# Side-chain replacements in a minibinder against a DUF2442 domain-containing protein

A tyrosine on one strand of the target, a bacterial DUF2442 domain-containing protein, offered its ring to the nonpolar side chains of an 83-residue helical minibinder. All structures and binding effects described here were inferred by computation, and none was measured.

Target sequence: MTKSRGKQLVICVDNEGYEVSLEKRKIYVSLRDPAAEKLDMLRIVDESGEDYLYPKTFFREIALPLAVKRAVLAA

Starting binder sequence: SRLMELFEKLKEFGLQMASAKSKKEFRKIRRKMKKFVEENVDEFDDYLKKLLLYIDILVPMILNSPEFDKEKLEEFKEFVESQ

That residue, target Tyr52, lay against Val59, Pro60 and Leu63 in the binder's third helix, while binder Arg31 and Lys34 in the second helix formed salt bridges with target Glu50 and Asp51. Each candidate was made from the best design so far, called the reference, and compared with it.

(1) Glu39→Lys reversed the charge of a binder residue in the second helix that had no steady contact with the target. On evaluation, this candidate was predicted to bind more weakly than the reference. It could not be placed on the target with confidence, and the contacts did not explain the loss.

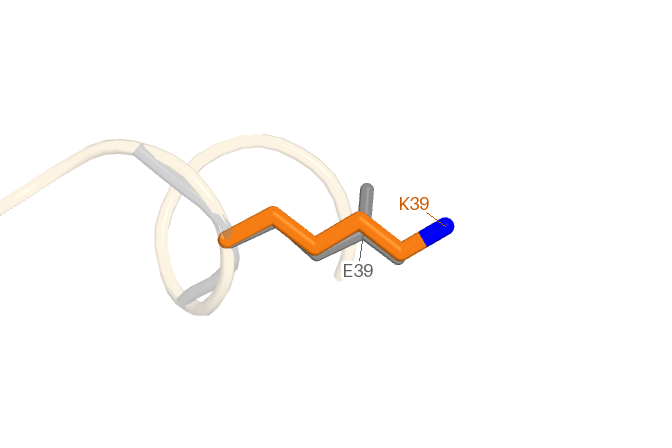
Glu39→Lys is overlaid on the earlier design's pose, with the old side chain gray and the new one orange; target residues, blue in other close-ups, are too distant to be drawn. In every panel, a dashed line is a polar contact in that particular model; only those that persist from model to model count as bonds in the text.

(2) Asn64→Ser shortened a residue in the binder's third helix that rested against target Tyr18 and hydrogen-bonded to target Ser21 and the backbone of Val20 and Ser21. The replacement merited a look because it impaired predicted binding. No reliable arrangement of the complex emerged. Serine probably lacked the reach and the paired donor and acceptor of the amide.

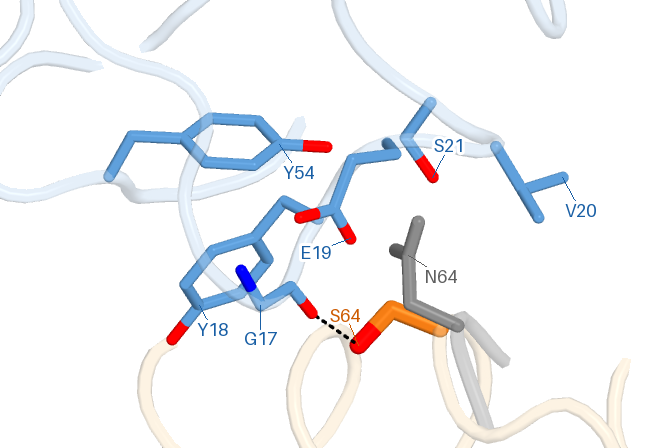
Asn64→Ser is shown with target Tyr18, Val20, Ser21 and their neighbors.

(3) Gln16→Arg + Pro60→Thr changed a binder glutamine in the first helix, which made no lasting target contact, and a proline in the third, which lay against target Tyr18, Tyr52 and Tyr54. Swapping in the pair left a stronger predicted binder, which became the reference. Arg16 also stayed clear of the target, whereas Thr60 touched target Tyr52, Leu53 and Tyr54 and hydrogen-bonded to the Leu53 backbone. Binder Asn64 exchanged its bond to the target Val20 backbone for one to target Tyr54. Target Leu53 lost its contact with binder Leu53 and its backbone-to-backbone bond with binder Asp56. The threonine hydroxyl was a plausible source of the gain, but this candidate did not separate the two replacements.

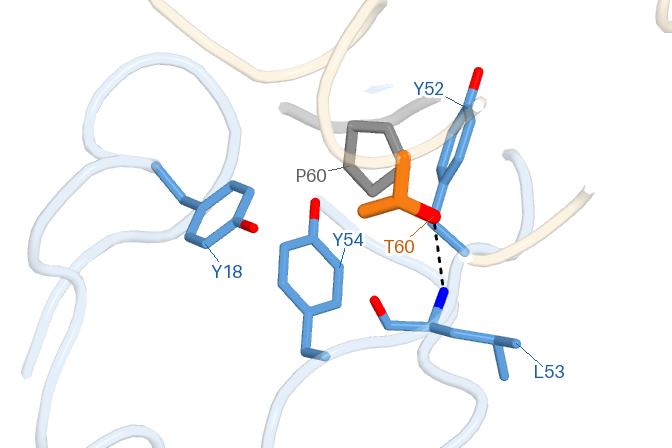
Pro60→Thr is shown with target Tyr18, Tyr52, Leu53 and Tyr54.

(4) Glu38→Tyr put an aromatic ring in place of an acid in the binder's second helix that had no regular target partner. When evaluated, the candidate was predicted to bind far more weakly than the reference. Its position on the target was uncertain. Any effect was presumably indirect, perhaps through the loss of a charge that stabilized this lysine-rich helix.

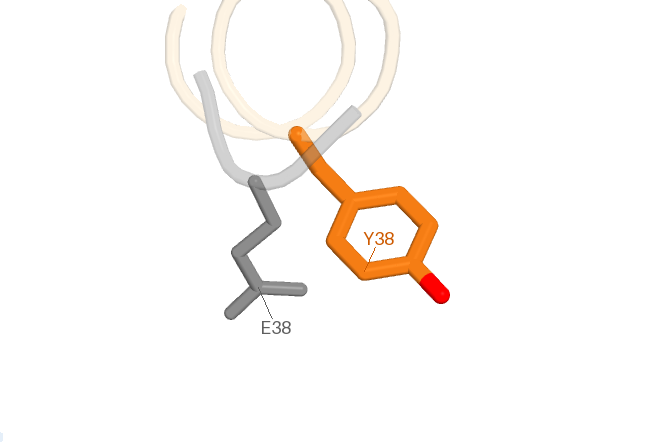
Glu38→Tyr is shown, with no target residue near enough to be drawn.

(5) Asp56→Glu lengthened an acid in the binder's third helix that formed a salt bridge with target Arg43 and touched target Leu53. The replacement deserved attention because it greatly impaired modelled binding. No dependable bound structure was obtained. Since the charge was unchanged, the extra methylene group probably spoiled the fit or the placement of the carboxylate.

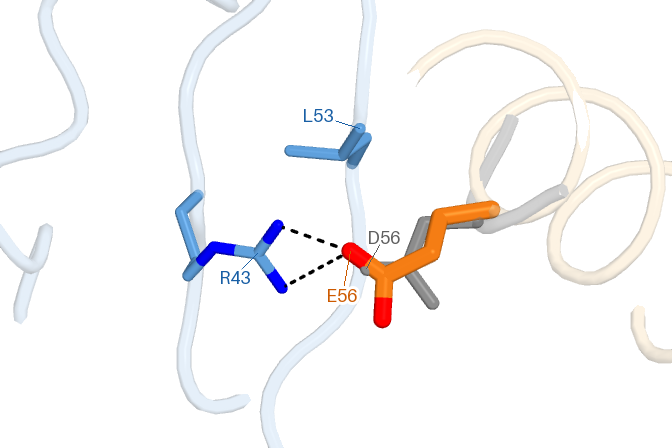
Asp56→Glu is shown with target Arg43 and Leu53.

(6) Leu53→Lys introduced a charge in the binder's third helix, where leucine had rested on target Ala35, Ala36 and Leu39. Swapping it in left a much weaker predicted binder. The complex could not be modelled with confidence. These nonpolar residues of a target helix probably offered an ammonium group little compensation for shedding water.

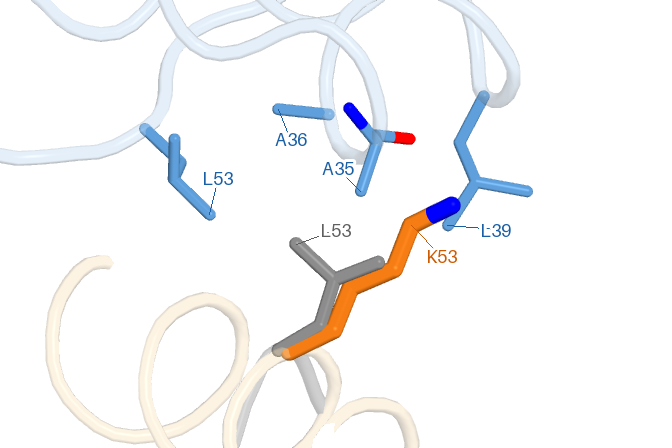
Leu53→Lys is overlaid on the earlier design's pose, with target Ala35, Ala36, Leu39 and Leu53.

(7) Leu53→Tyr + Asn64→Met replaced the same binder leucine, next to target Ala35, Ala36 and Leu39, and the asparagine that now touched target Tyr18, Ser21 and Tyr52 and hydrogen-bonded to target Tyr54. Evaluation predicted far weaker binding than for the reference. No convincing placement was found. Tyrosine may have been too bulky, and methionine lacks the amide's hydrogen-bonding capacity, but neither could be blamed alone.

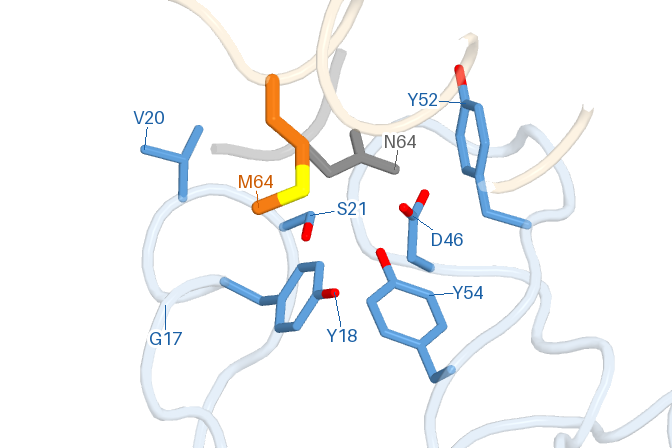
Asn64→Met is shown with target Tyr18, Ser21, Tyr52, Tyr54 and their neighbors.

(8) Asn64→Ser was tried in the Thr60-bearing binder, where the asparagine lay against target Tyr18, Ser21 and Tyr52 and bonded to target Tyr54. The replacement was worth noting because it sharply impaired computed binding. The bound arrangement was again uncertain. The amide thus appeared to matter even after its partners had shifted.

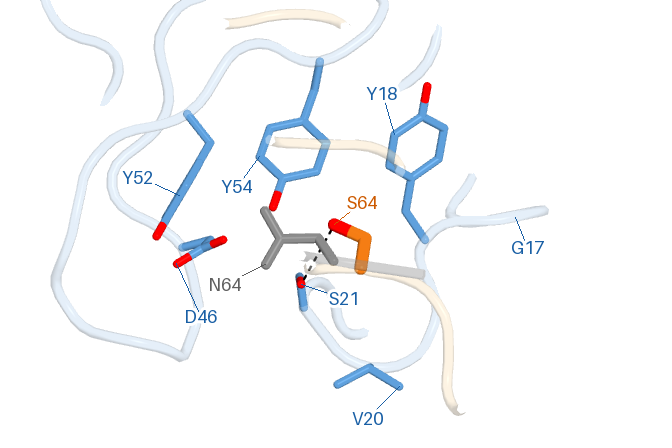
Asn64→Ser is shown among target residues including Tyr18, Ser21, Tyr52 and Tyr54.

(9) Met61→Lys changed a residue in the binder's third helix that only grazed target Tyr18. Swapping it in left a far stronger predicted binder, which became the reference and retained Arg16 and Thr60. Lys61 now lay against target Tyr18. Its methylene groups may have covered the ring while its charged tip stayed in water, and an attraction between cation and ring was also possible.

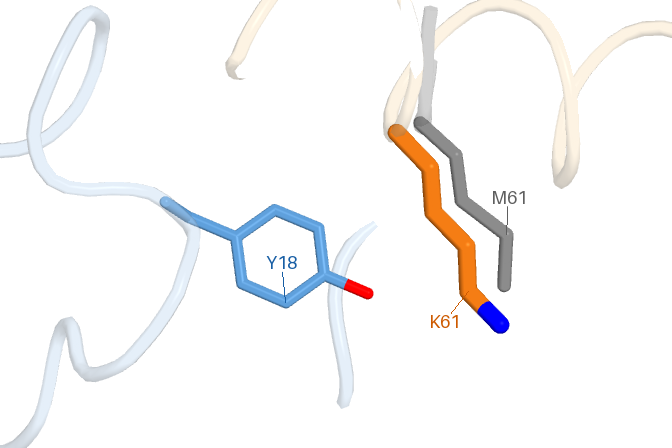
Met61→Lys is shown with target Tyr18.

(10) Glu38→Tyr was applied to the new reference, in which the binder glutamate still made no persistent target contact. On evaluation, this candidate was expected to bind far more weakly. Tyr38 did not engage the target either, but binder Ile57 lost contact with target Met41, binder Lys61 with target Tyr18, and binder Asn64 lost its hydrogen bond to target Tyr54. This suggested that a change in the second helix could unsettle the seating of the third.

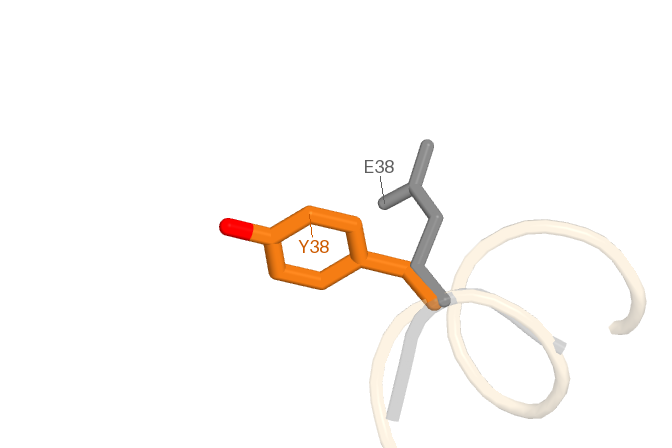
Glu38→Tyr is shown, with the target too distant to appear.

(11) Val41→Ala trimmed a residue in the binder's second helix that had no stable contact with the target. The replacement was worth a look because it left predicted binding about the same. Ala41 likewise stayed out of the interface, so the lost bulk apparently mattered little. The reference was kept, with Val41.

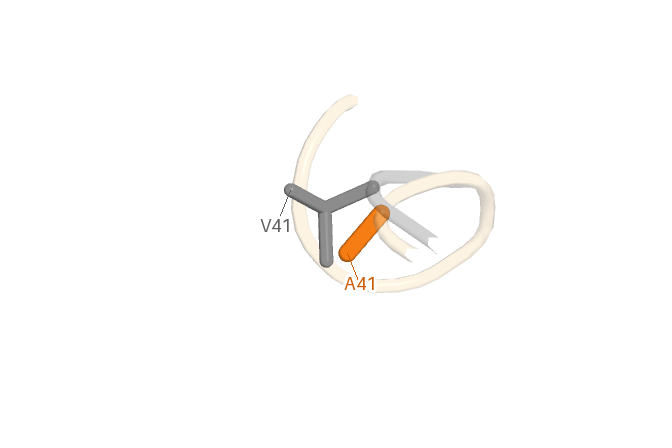
Val41→Ala is shown, with no target residue within drawing distance.

(12) Glu38→Tyr + Leu52→Phe placed aromatic rings in the binder's second and third helices, where neither original residue consistently met the target. Swapping in both left a much weaker predicted binder. Its bound position could not be established. Tyr38 alone had been enough for a large predicted loss, so Phe52 evidently did not rescue it, and its own effect remained unknown.

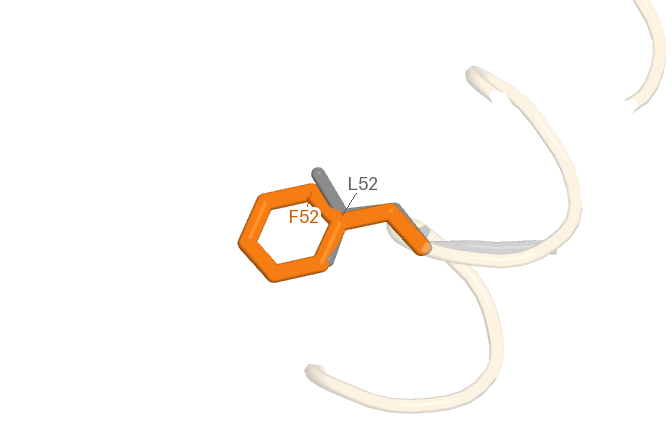
Leu52→Phe is overlaid on the earlier design's pose, with no target residue close enough to be drawn.

(13) Asn64→Asp substituted a carboxylate for the binder amide that touched target Tyr18 and hydrogen-bonded to target Tyr54 and Ser21, including the latter's backbone. When evaluated, the candidate was predicted to bind far more weakly than the reference. No trustworthy complex resulted. Aspartate matches asparagine in size, which pointed to the lost hydrogen-bond donor or to the new negative charge near target Asp46.

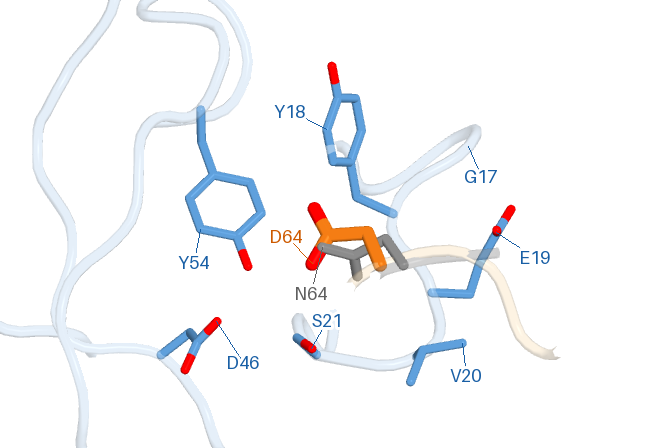
Asn64→Asp is overlaid on the earlier design's pose, with target Tyr18, Ser21, Asp46, Tyr54 and their neighbors.

(14) Thr60→Pro restored the binder's original residue where threonine touched target Tyr18, Tyr52, Leu53 and Tyr54 and bonded to the Leu53 backbone. The replacement deserved a look because it greatly impaired predicted binding. Proline kept the tyrosine contacts but neither touched nor bonded to target Leu53. Binder Arg27 lost a hydrogen bond to target Tyr52, although binder Arg30 gained a salt bridge with target Glu50 and binder Asp56 regained its backbone bond to target Leu53. This reversal isolated position 60 and supported a benefit from threonine itself, probably because it can donate a hydrogen bond and proline cannot.

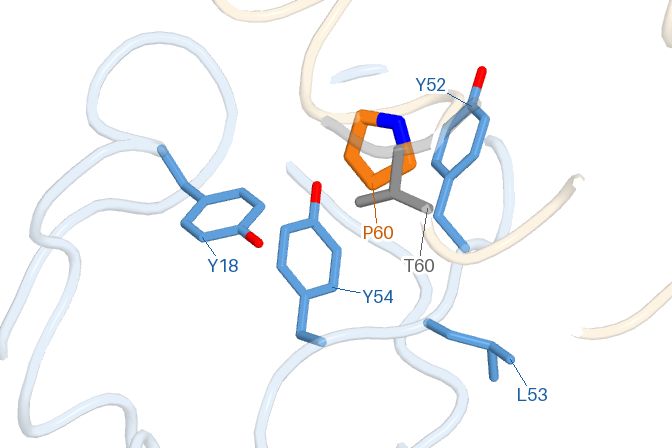
Thr60→Pro is shown with target Tyr18, Tyr52, Leu53 and Tyr54.

(15) Leu53→Ile moved the branch point of the binder side chain that rested on target Ala35, Ala36, Leu39 and Leu53. Swapping it in left a binder predicted to be about equally good, and the reference was unchanged. Isoleucine reached the same target residues. Together with the lysine result, this suggested that the patch favored aliphatic character but tolerated a modest change of shape.

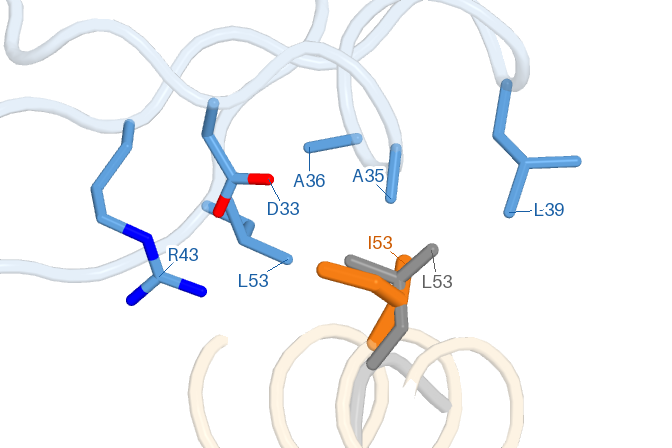
Leu53→Ile is shown with target Ala35, Ala36, Leu39, Leu53 and their neighbors.

(16) Asp56→Glu + Asn64→Ser altered the binder acid that paired with target Arg43 and touched target Leu53, and the amide that met target Tyr18 and bonded to target Ser21 and Tyr54. Evaluation predicted far weaker binding than for the reference. Glu56 still touched target Leu53 but lost the salt bridge, and Ser64 kept only hydrogen bonding to target Ser21. Binder Tyr54 also parted from target Leu39. Each replacement had been unfavorable alone in earlier references, so both probably contributed.

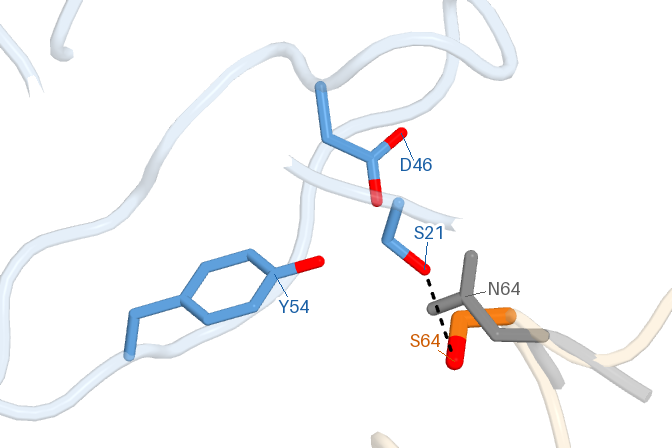
Asn64→Ser is shown with target Ser21, Asp46 and Tyr54, with the old binder overlaid on the new pose.

The best design overall was candidate 9, which carried Gln16→Arg + Pro60→Thr + Met61→Lys. It was predicted to bind far more strongly than the starting design, and its interface was modelled with confidence.

Final binder sequence: SRLMELFEKLKEFGLRMASAKSKKEFRKIRRKMKKFVEENVDEFDDYLKKLLLYIDILVTKILNSPEFDKEKLEEFKEFVESQ

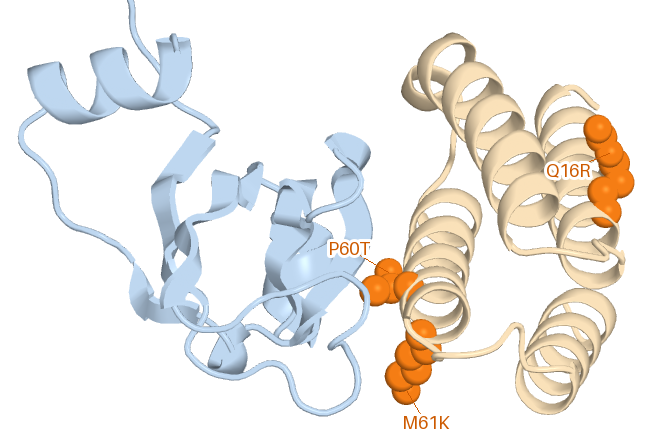
The whole final complex is shown with the target pale blue, the binder pale orange and the side chains that differ from the start as orange spheres.

The predictions favored an interface carried mainly by the binder's third helix. Near the target's tyrosines, they preferred threonine to proline at binder position 60, bonding to the target Leu53 backbone, and lysine to methionine at 61, against target Tyr18. Position 64 favored asparagine, whose neutral amide reached target Ser21 and Tyr54. Position 56 favored the short acid aspartate opposite target Arg43, and position 53 accepted leucine or isoleucine against target Ala35, Ala36 and Leu39.

Binder Tyr54, Ile57, Val59 and Leu63 supplied further packing, and the basic second helix met target Glu50, Asp51 and Tyr52, although these contact residues were never varied. Arg16 was never tested alone. The predictions argued against lysine at binder position 53, glutamate at 56, serine or aspartate at 64, and tyrosine at 38, even though that position lay outside the interface. Tyrosine at 53 and methionine at 64 were disfavored as a pair.